# Side-chain substitutions in an antibody Fv modelled against a Helicobacter protein

The site on this Helicobacter dihydroneopterin aldolase/epimerase domain-containing protein poses a problem of mixed chemistry. Its helices and adjoining loops display acidic, basic and neutral polar side chains among a few hydrophobic ones. A binder must cover this surface while compensating the polar groups for the water they lose.

Target sequence: MEQITLHIENLTFEAIIGILECERLNPQKILVEAHITYTYQSEHYLDYVLISEIIRHHLQTKTYELLESALIDIIDDLKAQFNTITCITLCIKKPDILAPLVVGASVTKTF

Starting Fv: VH: EVTLKESGPALVKPTQTLTLTCTFSGFSPSSSDLDIGWIRQPPGKALEWLANIWSNGQKDYNPSLKNRLTISKDTSKNQVVLTMTNMDPVDTATYYCARVRSLAYDVWGQGTMVTVSS VL: DIQMTQSPSSLSASVGDRVTITCLASEDIGLFLAWYQQKPGKAPKLLIYAASYLQSGVPSRFSGSGSGTDYTLTISSLQPEDFATYYCQQLYGAPFTFGGGTKVEIK

In silico complex, binder last:
Amino acid sequence: MEQITLHIENLTFEAIIGILECERLNPQKILVEAHITYTYQSEHYLDYVLISEIIRHHLQTKTYELLESALIDIIDDLKAQFNTITCITLCIKKPDILAPLVVGASVTKTF
Amino acid sequence: EVTLKESGPALVKPTQTLTLTCTFSGFSPSSSDLDIGWIRQPPGKALEWLANIWSNGQKDYNPSLKNRLTISKDTSKNQVVLTMTNMDPVDTATYYCARVRSLAYDVWGQGTMVTVSS
Amino acid sequence: DIQMTQSPSSLSASVGDRVTITCLASEDIGLFLAWYQQKPGKAPKLLIYAASYLQSGVPSRFSGSGSGTDYTLTISSLQPEDFATYYCQQLYGAPFTFGGGTKVEIK
């Protein structure tokens, strides 16, 4: 059995996220990067298009306040849906809100 | 293993307010919140989505019923409550609660039949 | 709102038949399409999520395909326990609308 890491980089879209009043009212551009390690067996691969769409759907549907809440919620949902996952690194950045400063958060969770 | 059970009145008179409770149990200690939706089905008819409450407290409502629906969650009691105002005979249906995970409703309650008649 | 048009509304089939049910979305919903089975007096049961992924415990004779707006549920060899009503649902965006259902009856 092999450990395969999917790379999802430069996943970019607008979402309502953050605690500032302007963030609650206006979508902002966010940058997402994910590295997902899983046990590959018998040609049962994980689809990085599917995983990218799950991440986007979470962020565009739940209008998170804290980046940390988003990271934890998405990672837990991905593990629950895809039991072969052994490690997830997820990073979400807000490049515009404090420009030229880029702020964000990341989590790595091993299962 | 998560299980869901709907409870509420079997009979409601027109104009009254319906209150339904979804009680969930059997979730693991590492999962304290669930994403829950309500779906109804009139006898012999298709499924109709009503509302979701997400683990972060966000709510979505069917816009055709938005003014009549309120969904709330009491995590201390493991309950989600749906309130529907101004009931009418056309609202007679089986009401289901279900867990939504990002791509589907994967766990359903058994449903509760609500009849609206004078 | 995204409308889901399911066809046929009913069909008659024999044990062993290949059955195909279609679902059309009024706009692009990507992979956010689920299929459910419902037997009389019972809650719906999830069969397929993300258009083509088989839910745990569902027999491999069930398969889903499609993307964009056109989706298909296939039962490769119909069994006696498969006589039920089938629903599609989009989960791309609220309201999370269902198709009208397809009743599969014994011929």

Residues are numbered sequentially along each chain, without an antibody numbering scheme, and binder residues are marked VH or VL. All structures and outcomes are computed predictions, and none has been tested experimentally.

In the starting model, the first and second VH complementarity-determining regions (CDR-H1 and CDR-H2) meet the target around Lys62, while CDR-H3 reaches target Ile54, Asp77 and Gln81. VL lies along the stretch from target Asp47 to His57. Each candidate is built from the best design so far and compared with it.

## 1. VL Phe32Arg

The binder bearing VL Phe32Arg is predicted to engage the target less tightly than the starting design does. In CDR-L1, the phenylalanine rests against target Glu53 and His57. The arginine variant cannot be placed reliably, so its contacts offer no explanation, and the starting design is kept.

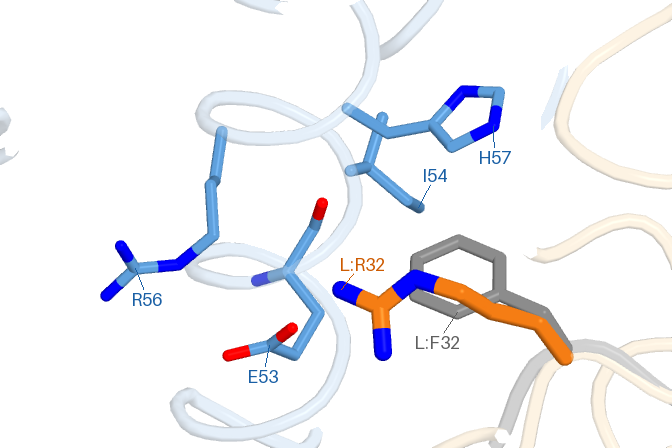
VL Phe32Arg, laid onto the earlier pose, with the old side chain in gray, the new one in orange and target Glu53, Ile54, Arg56 and His57 in blue. Here and below, any dashes link polar atoms that lie close in one sampled model; the text follows the consensus of the predictions, so the two can differ.

## 2. VH Asn56Arg

With VH Asn56Arg, predicted engagement with the target intensifies. The CDR-H2 asparagine contacts target Lys62 and hydrogen-bonds to its backbone, whereas arginine lies against target Tyr64 and Ser69. Nearby, VH Gln58 trades its hydrogen bond to target Thr63 for one to the Lys62 backbone. The longer side chain probably helps by reaching surface that asparagine cannot. The substitution is carried forward.

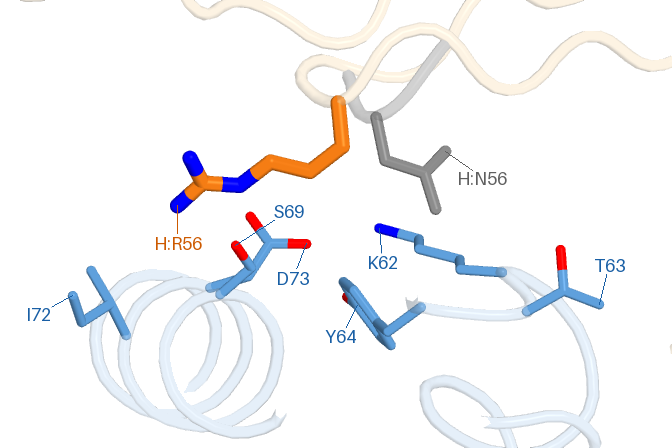
VH Asn56Arg among target Lys62, Tyr64, Ser69 and Asp73.

## 3. VL Phe32Arg with VH Arg56 present

It would seem that VL Phe32Arg leaves predicted affinity lower in this background too. Arginine forms a salt bridge with target Glu53, but the ring's packing against Glu53 and His57 is gone, as is the hydrogen bond from the VL Leu91 backbone to His57. The charge pair apparently does not repay these losses, and phenylalanine stays.

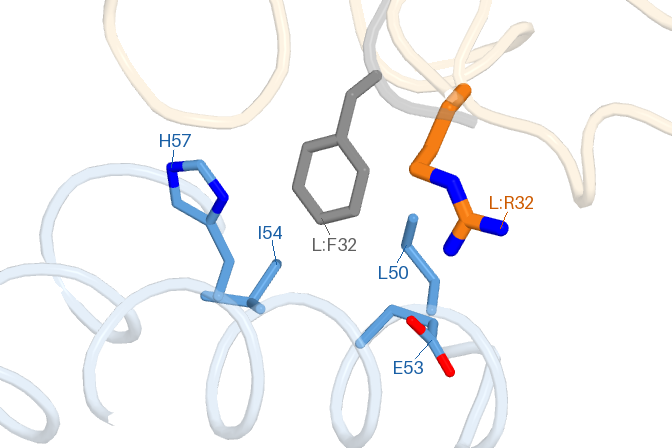
VL Phe32Arg beside target Leu50, Glu53, Ile54 and His57.

## 4. VH Arg101Phe

Relative to the best design so far, VH Arg101Phe is predicted to strongly disfavor complex formation. This CDR-H3 arginine sits against target Ala80 in the current model, and no dependable arrangement emerges for the phenylalanine variant. A flexible, positive side chain may suit the neighborhood of target Asp77 better than a rigid ring, though the Ala80 contact alone does not explain so large a drop. Arginine is retained.

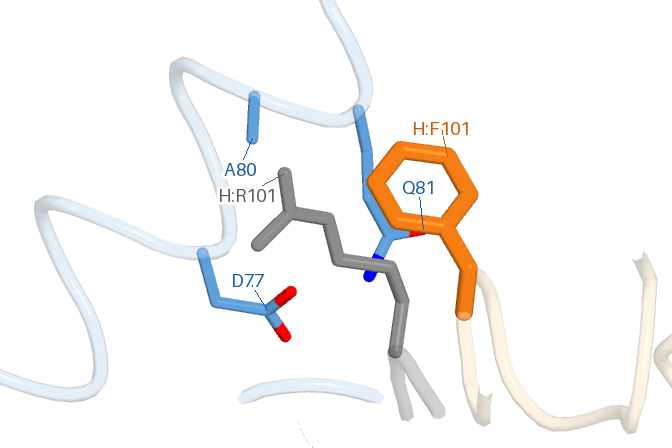
VH Arg101Phe near target Asp77, Ala80 and Gln81.

## 5. VH Ser102Pro

Built from the best design so far, the VH Ser102Pro variant is predicted to be much the weaker binder. The CDR-H3 serine hydrogen-bonds to target Asp77, while the placement of the proline variant is uncertain. Proline removes both the hydroxyl and the backbone NH and restricts the loop's shape, any of which could contribute. The candidate is set aside.

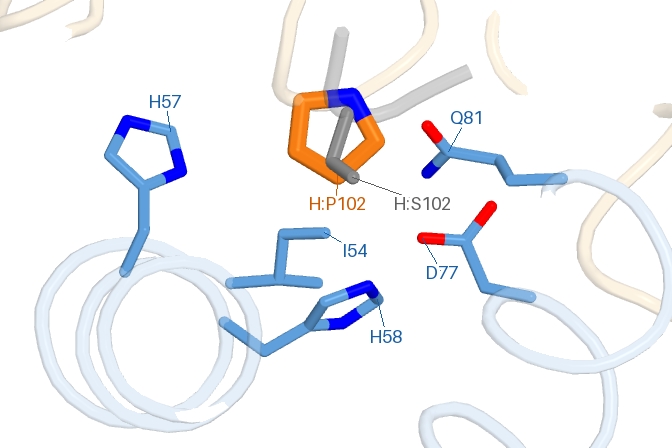
VH Ser102Pro with target Ile54, His57, His58, Asp77 and Gln81.

## 6. VH Ser102Leu

The binder bearing VH Ser102Leu is expected to engage the target less tightly than the best design so far does. Leucine gives up the hydrogen bond to target Asp77 and instead presses against Ile54, Asp77 and Gln81, while VH Arg101 gains a salt bridge to Asp77. Together with the proline result, this suggests that a small hydrogen-bonding side chain fits this largely polar spot better than nonpolar bulk. Serine stays.

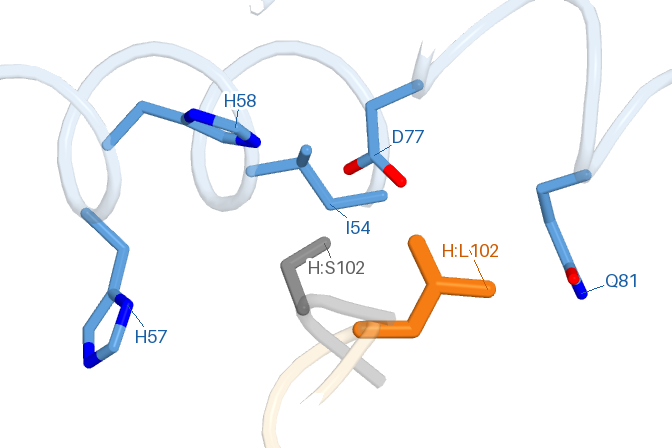
VH Ser102Leu amid target Ile54, His57, His58, Asp77 and Gln81.

## 7. VL Tyr49Gln

The VL Tyr49Gln variant's modelled engagement likely remains steady. The framework tyrosine only grazes target Gln81, whereas glutamine hydrogen-bonds to it, and VH Ser102 gains contact with target Ile54. The new bond may be worth little more than the bonds to water it replaces. The substitution is not adopted.

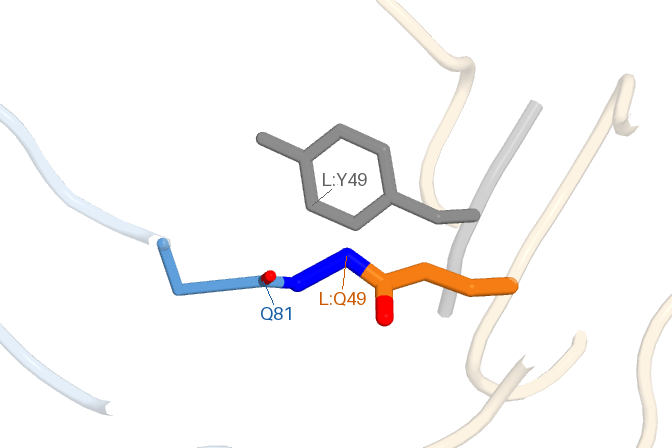
VL Tyr49Gln next to target Gln81.

## 8. VL Phe32Ser

VL Phe32Ser appears to leave computed affinity higher. Serine gives up the ring's contacts with target Glu53 and His57 and merely brushes Glu53. Elsewhere, VH Trp54 gains a hydrogen bond to the target Thr61 backbone, and VH Leu103 meets target Glu53. VH Gln58 settles against target Thr63 and releases the Lys62 backbone.

Since serine outperforms phenylalanine and arginine does not, a small residue here may let the other loops seat more favorably. The substitution is carried forward.

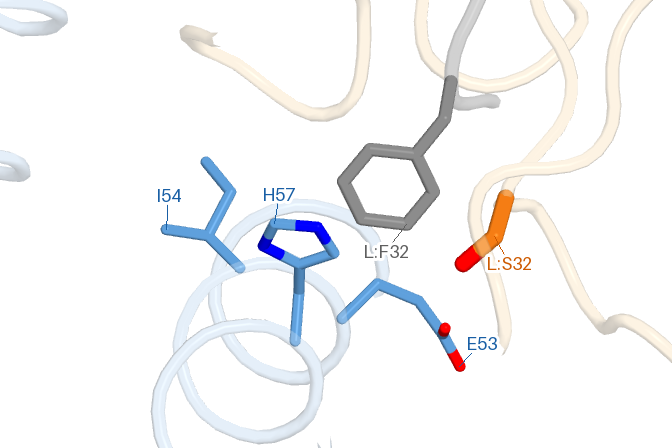
VL Phe32Ser alongside target Glu53, Ile54 and His57.

## 9. VH Arg56Leu

In the prediction, VH Arg56Leu disfavors complex formation relative to the best design so far. Arginine by now forms a salt bridge with target Asp73 in addition to contacting Tyr64 and Ser69. Leucine preserves that packing but cannot pair with the carboxylate, which suggests that the charge matters. The VH Trp54 hydrogen bond to target Thr61 and the VH Gln58 contact with target Thr63 also disappear. Arginine is kept.

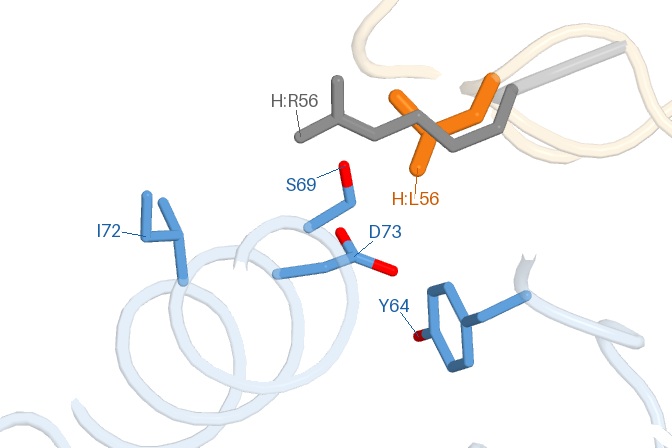
VH Arg56Leu with target Tyr64, Ser69, Ile72 and Asp73.

## 10. VH Asp35Ser

The VH Asp35Ser variant is modelled as a far weaker binder than the design it derives from. The CDR-H1 aspartate forms a salt bridge with target Lys62, and the serine variant yields no trustworthy binding geometry. A short, neutral side chain cannot balance the lysine's charge, which is a plausible cause. Aspartate remains.

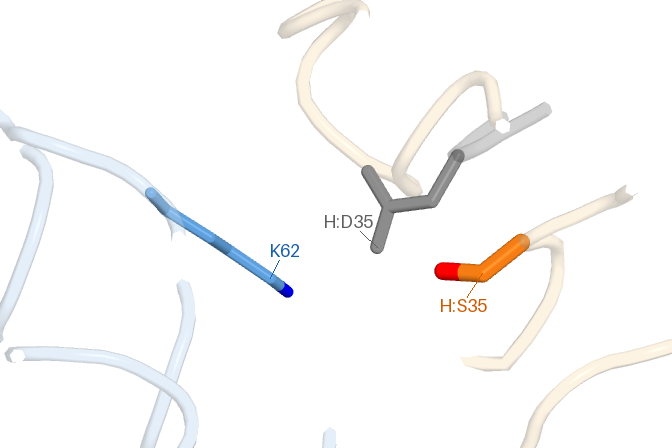
VH Asp35Ser near target Lys62.

## 11. VL Leu91Ile

The binder bearing VL Leu91Ile is predicted to engage the target about as tightly as the best design so far does. The CDR-L3 leucine now has only marginal contact with target His57 and Thr61. With isoleucine, the backbone hydrogen-bonds to His57, but VH Trp54 and VL Phe96 lose their hold on target Thr61. Gain and loss may cancel, and leucine is retained.

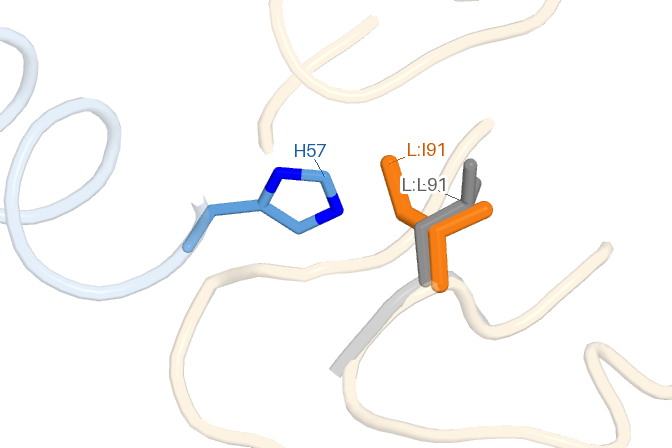
VL Leu91Ile beside target His57.

## 12. VH Leu103Pro

With VH Leu103Pro, predicted engagement intensifies greatly. Proline lies against target Glu53 and His57 just as leucine does, so the changes in contact occur around it. VH Ser102 exchanges a side-chain hydrogen bond to target Gln81 for one to His57, VH Arg101 meets Gln81, and VH Asp35 adds close contact with target Lys62.

Proline limits backbone rotation and may hold CDR-H3 in a shape that suits the target's helices. Any such benefit depends on position, given the result at VH 102. The substitution is carried forward.

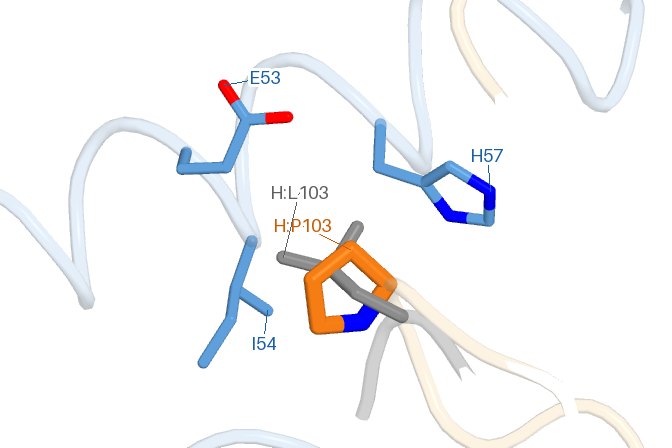
VH Leu103Pro with target Glu53, Ile54 and His57.

## 13. VH Arg56Tyr

It would seem that VH Arg56Tyr leaves predicted affinity lower. Tyrosine contacts target Ser69 and Asp73 but lacks arginine's salt bridge and its contact with Tyr64. VH Ser55 picks up a hydrogen bond to Asp73, yet VH Gln58 leaves target Thr63, and VH Ser102 loses its bonds to target His58 and Lys62. Neutral contacts seem an incomplete replacement for the charge pair, and arginine stays.

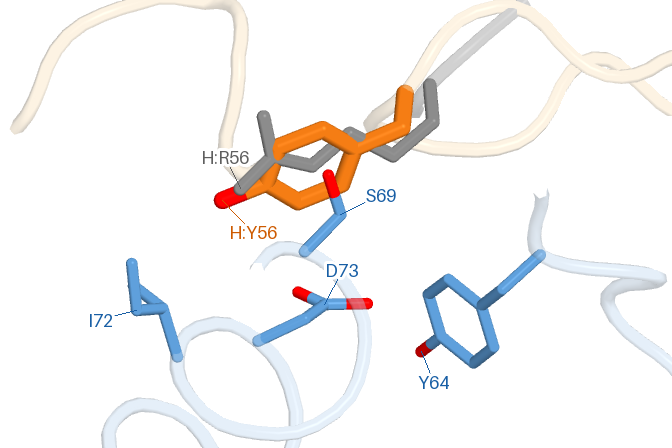
VH Arg56Tyr among target Tyr64, Ser69, Ile72 and Asp73.

## 14. VH Asp35Leu

Relative to the best design so far, VH Asp35Leu is computed to disfavor complex formation severely. Leucine scarcely reaches target Lys62, which pairs with VH Asp33 instead, and that aspartate now sits close to the like charge of target Asp77. VH Trp54 shifts from target Thr61 to Tyr64, and VH Gln58 loses target Thr63. Polar serine and nonpolar leucine both fare badly, pointing to the negative charge as the important feature. Aspartate is kept.

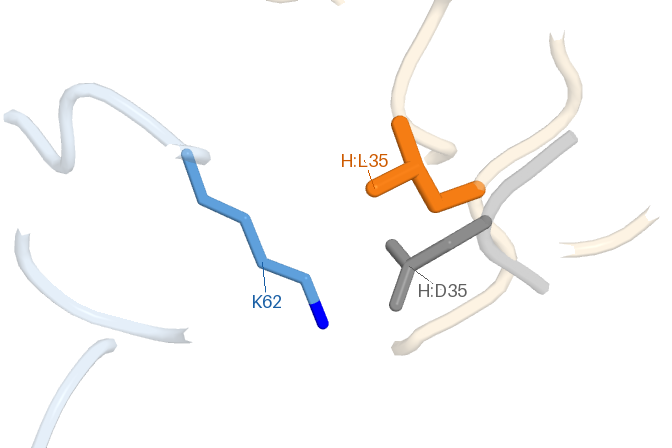
VH Asp35Leu next to target Lys62.

## 15. VH Ser55Tyr

Built from the best design so far, the VH Ser55Tyr variant is predicted to be neither appreciably stronger nor weaker. The CDR-H2 serine just skims target Asp73, while tyrosine rests against it, and VL Leu31 loses contact with target Glu53. The position appears to have room for a ring without profiting from it. The substitution is not adopted.

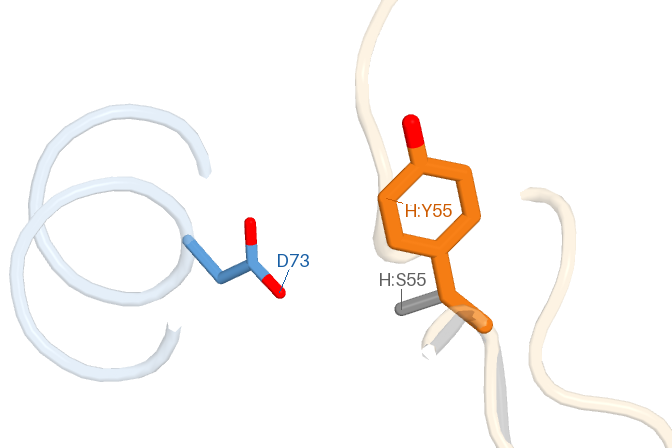
VH Ser55Tyr beside target Asp73.

## 16. VH Gln58Tyr

The binder bearing VH Gln58Tyr is expected to engage the target less tightly than the best design so far does. In CDR-H2, tyrosine keeps glutamine's contact with target Thr63 and adds packing and a hydrogen bond with Glu65. These contacts do not explain the decline, although partly shielding a carboxylate from water could carry a cost. Glutamine remains.

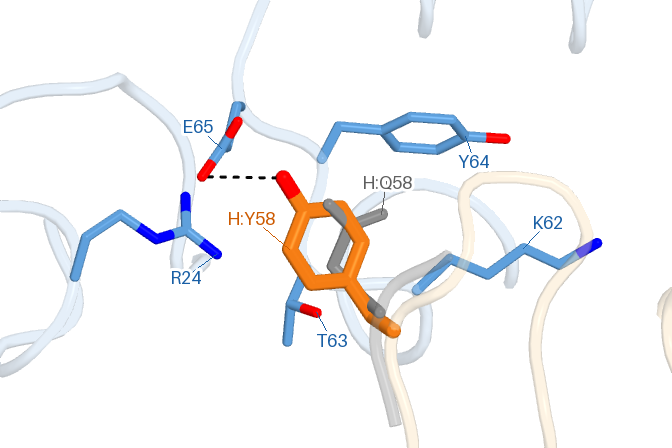
VH Gln58Tyr with target Arg24, Lys62, Thr63, Tyr64 and Glu65.

## 17. VH Arg56Val

The VH Arg56Val variant's modelled engagement likely fades. Valine still touches target Tyr64 but loses Ser69 and the salt bridge to Asp73. VH Asp35 and VH Gln58 lose packing against target Lys62 and Thr63, respectively, and VH Trp54 loses its bond to Thr61, although the VL Leu91 backbone regains target His57. Valine presumably lacks both the reach and the charge that suit this position. Arginine is retained.

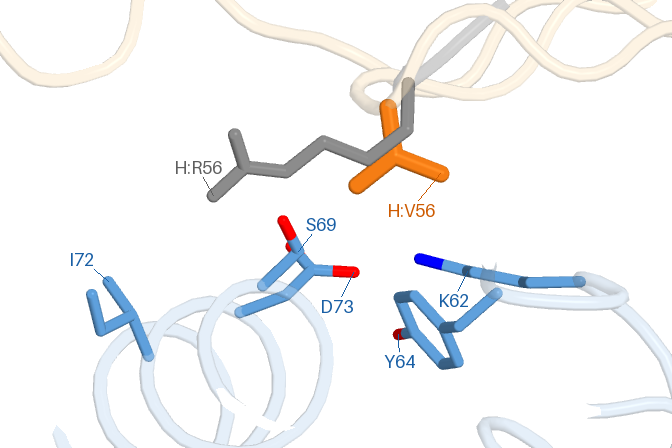
VH Arg56Val near target Lys62, Tyr64, Ser69 and Asp73.

## The best design and what the predictions favor

The best design overall combines VH Asn56Arg/Leu103Pro with VL Phe32Ser. It ranks far above the start in predicted binding, and its interface is modelled with confidence.

Final Fv: VH: EVTLKESGPALVKPTQTLTLTCTFSGFSPSSSDLDIGWIRQPPGKALEWLANIWSRGQKDYNPSLKNRLTISKDTSKNQVVLTMTNMDPVDTATYYCARVRSPAYDVWGQGTMVTVSS VL: DIQMTQSPSSLSASVGDRVTITCLASEDIGLSLAWYQQKPGKAPKLLIYAASYLQSGVPSRFSGSGSGTDYTLTISSLQPEDFATYYCQQLYGAPFTFGGGTKVEIK

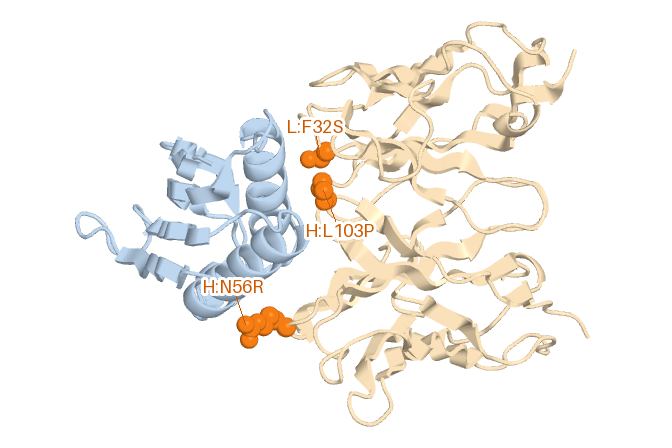
The whole final complex, with the target in pale blue, the binder in pale orange and the side chains that differ from the start as orange spheres.

The predictions favor complementary charges in VH: aspartate at 35 for target Lys62, and arginine at 56 to lie along target Tyr64 and Ser69 and pair with Asp73. Beside them, VH Trp54 covers target Thr61 and Lys62, and VH Gln58 meets Thr63.

In CDR-H3, they favor arginine, serine and proline in succession. VH Arg101 contacts target Gln81, the small VH Ser102 hydrogen-bonds to target His57, His58 and Lys62, and VH Pro103 rests on target Glu53 and His57.

In VL, a small polar residue is preferred at 32, where serine hydrogen-bonds to target Glu53 in the final model. Aromatic residues supply further contact, with VL Tyr49 and Tyr53 on target Leu50, VL Tyr92 on target Gln60 and VL Phe96 on target Thr61. The substitutions tried at VL 49, VL 91 and VH 55 make little difference.

The predictions weigh most heavily against removing the charge at VH 35, placing phenylalanine at VH 101 or placing proline at VH 102. They also discourage neutral replacements at VH 56, tyrosine at VH 58, leucine at VH 102 and arginine at VL 32, even where these make new contacts.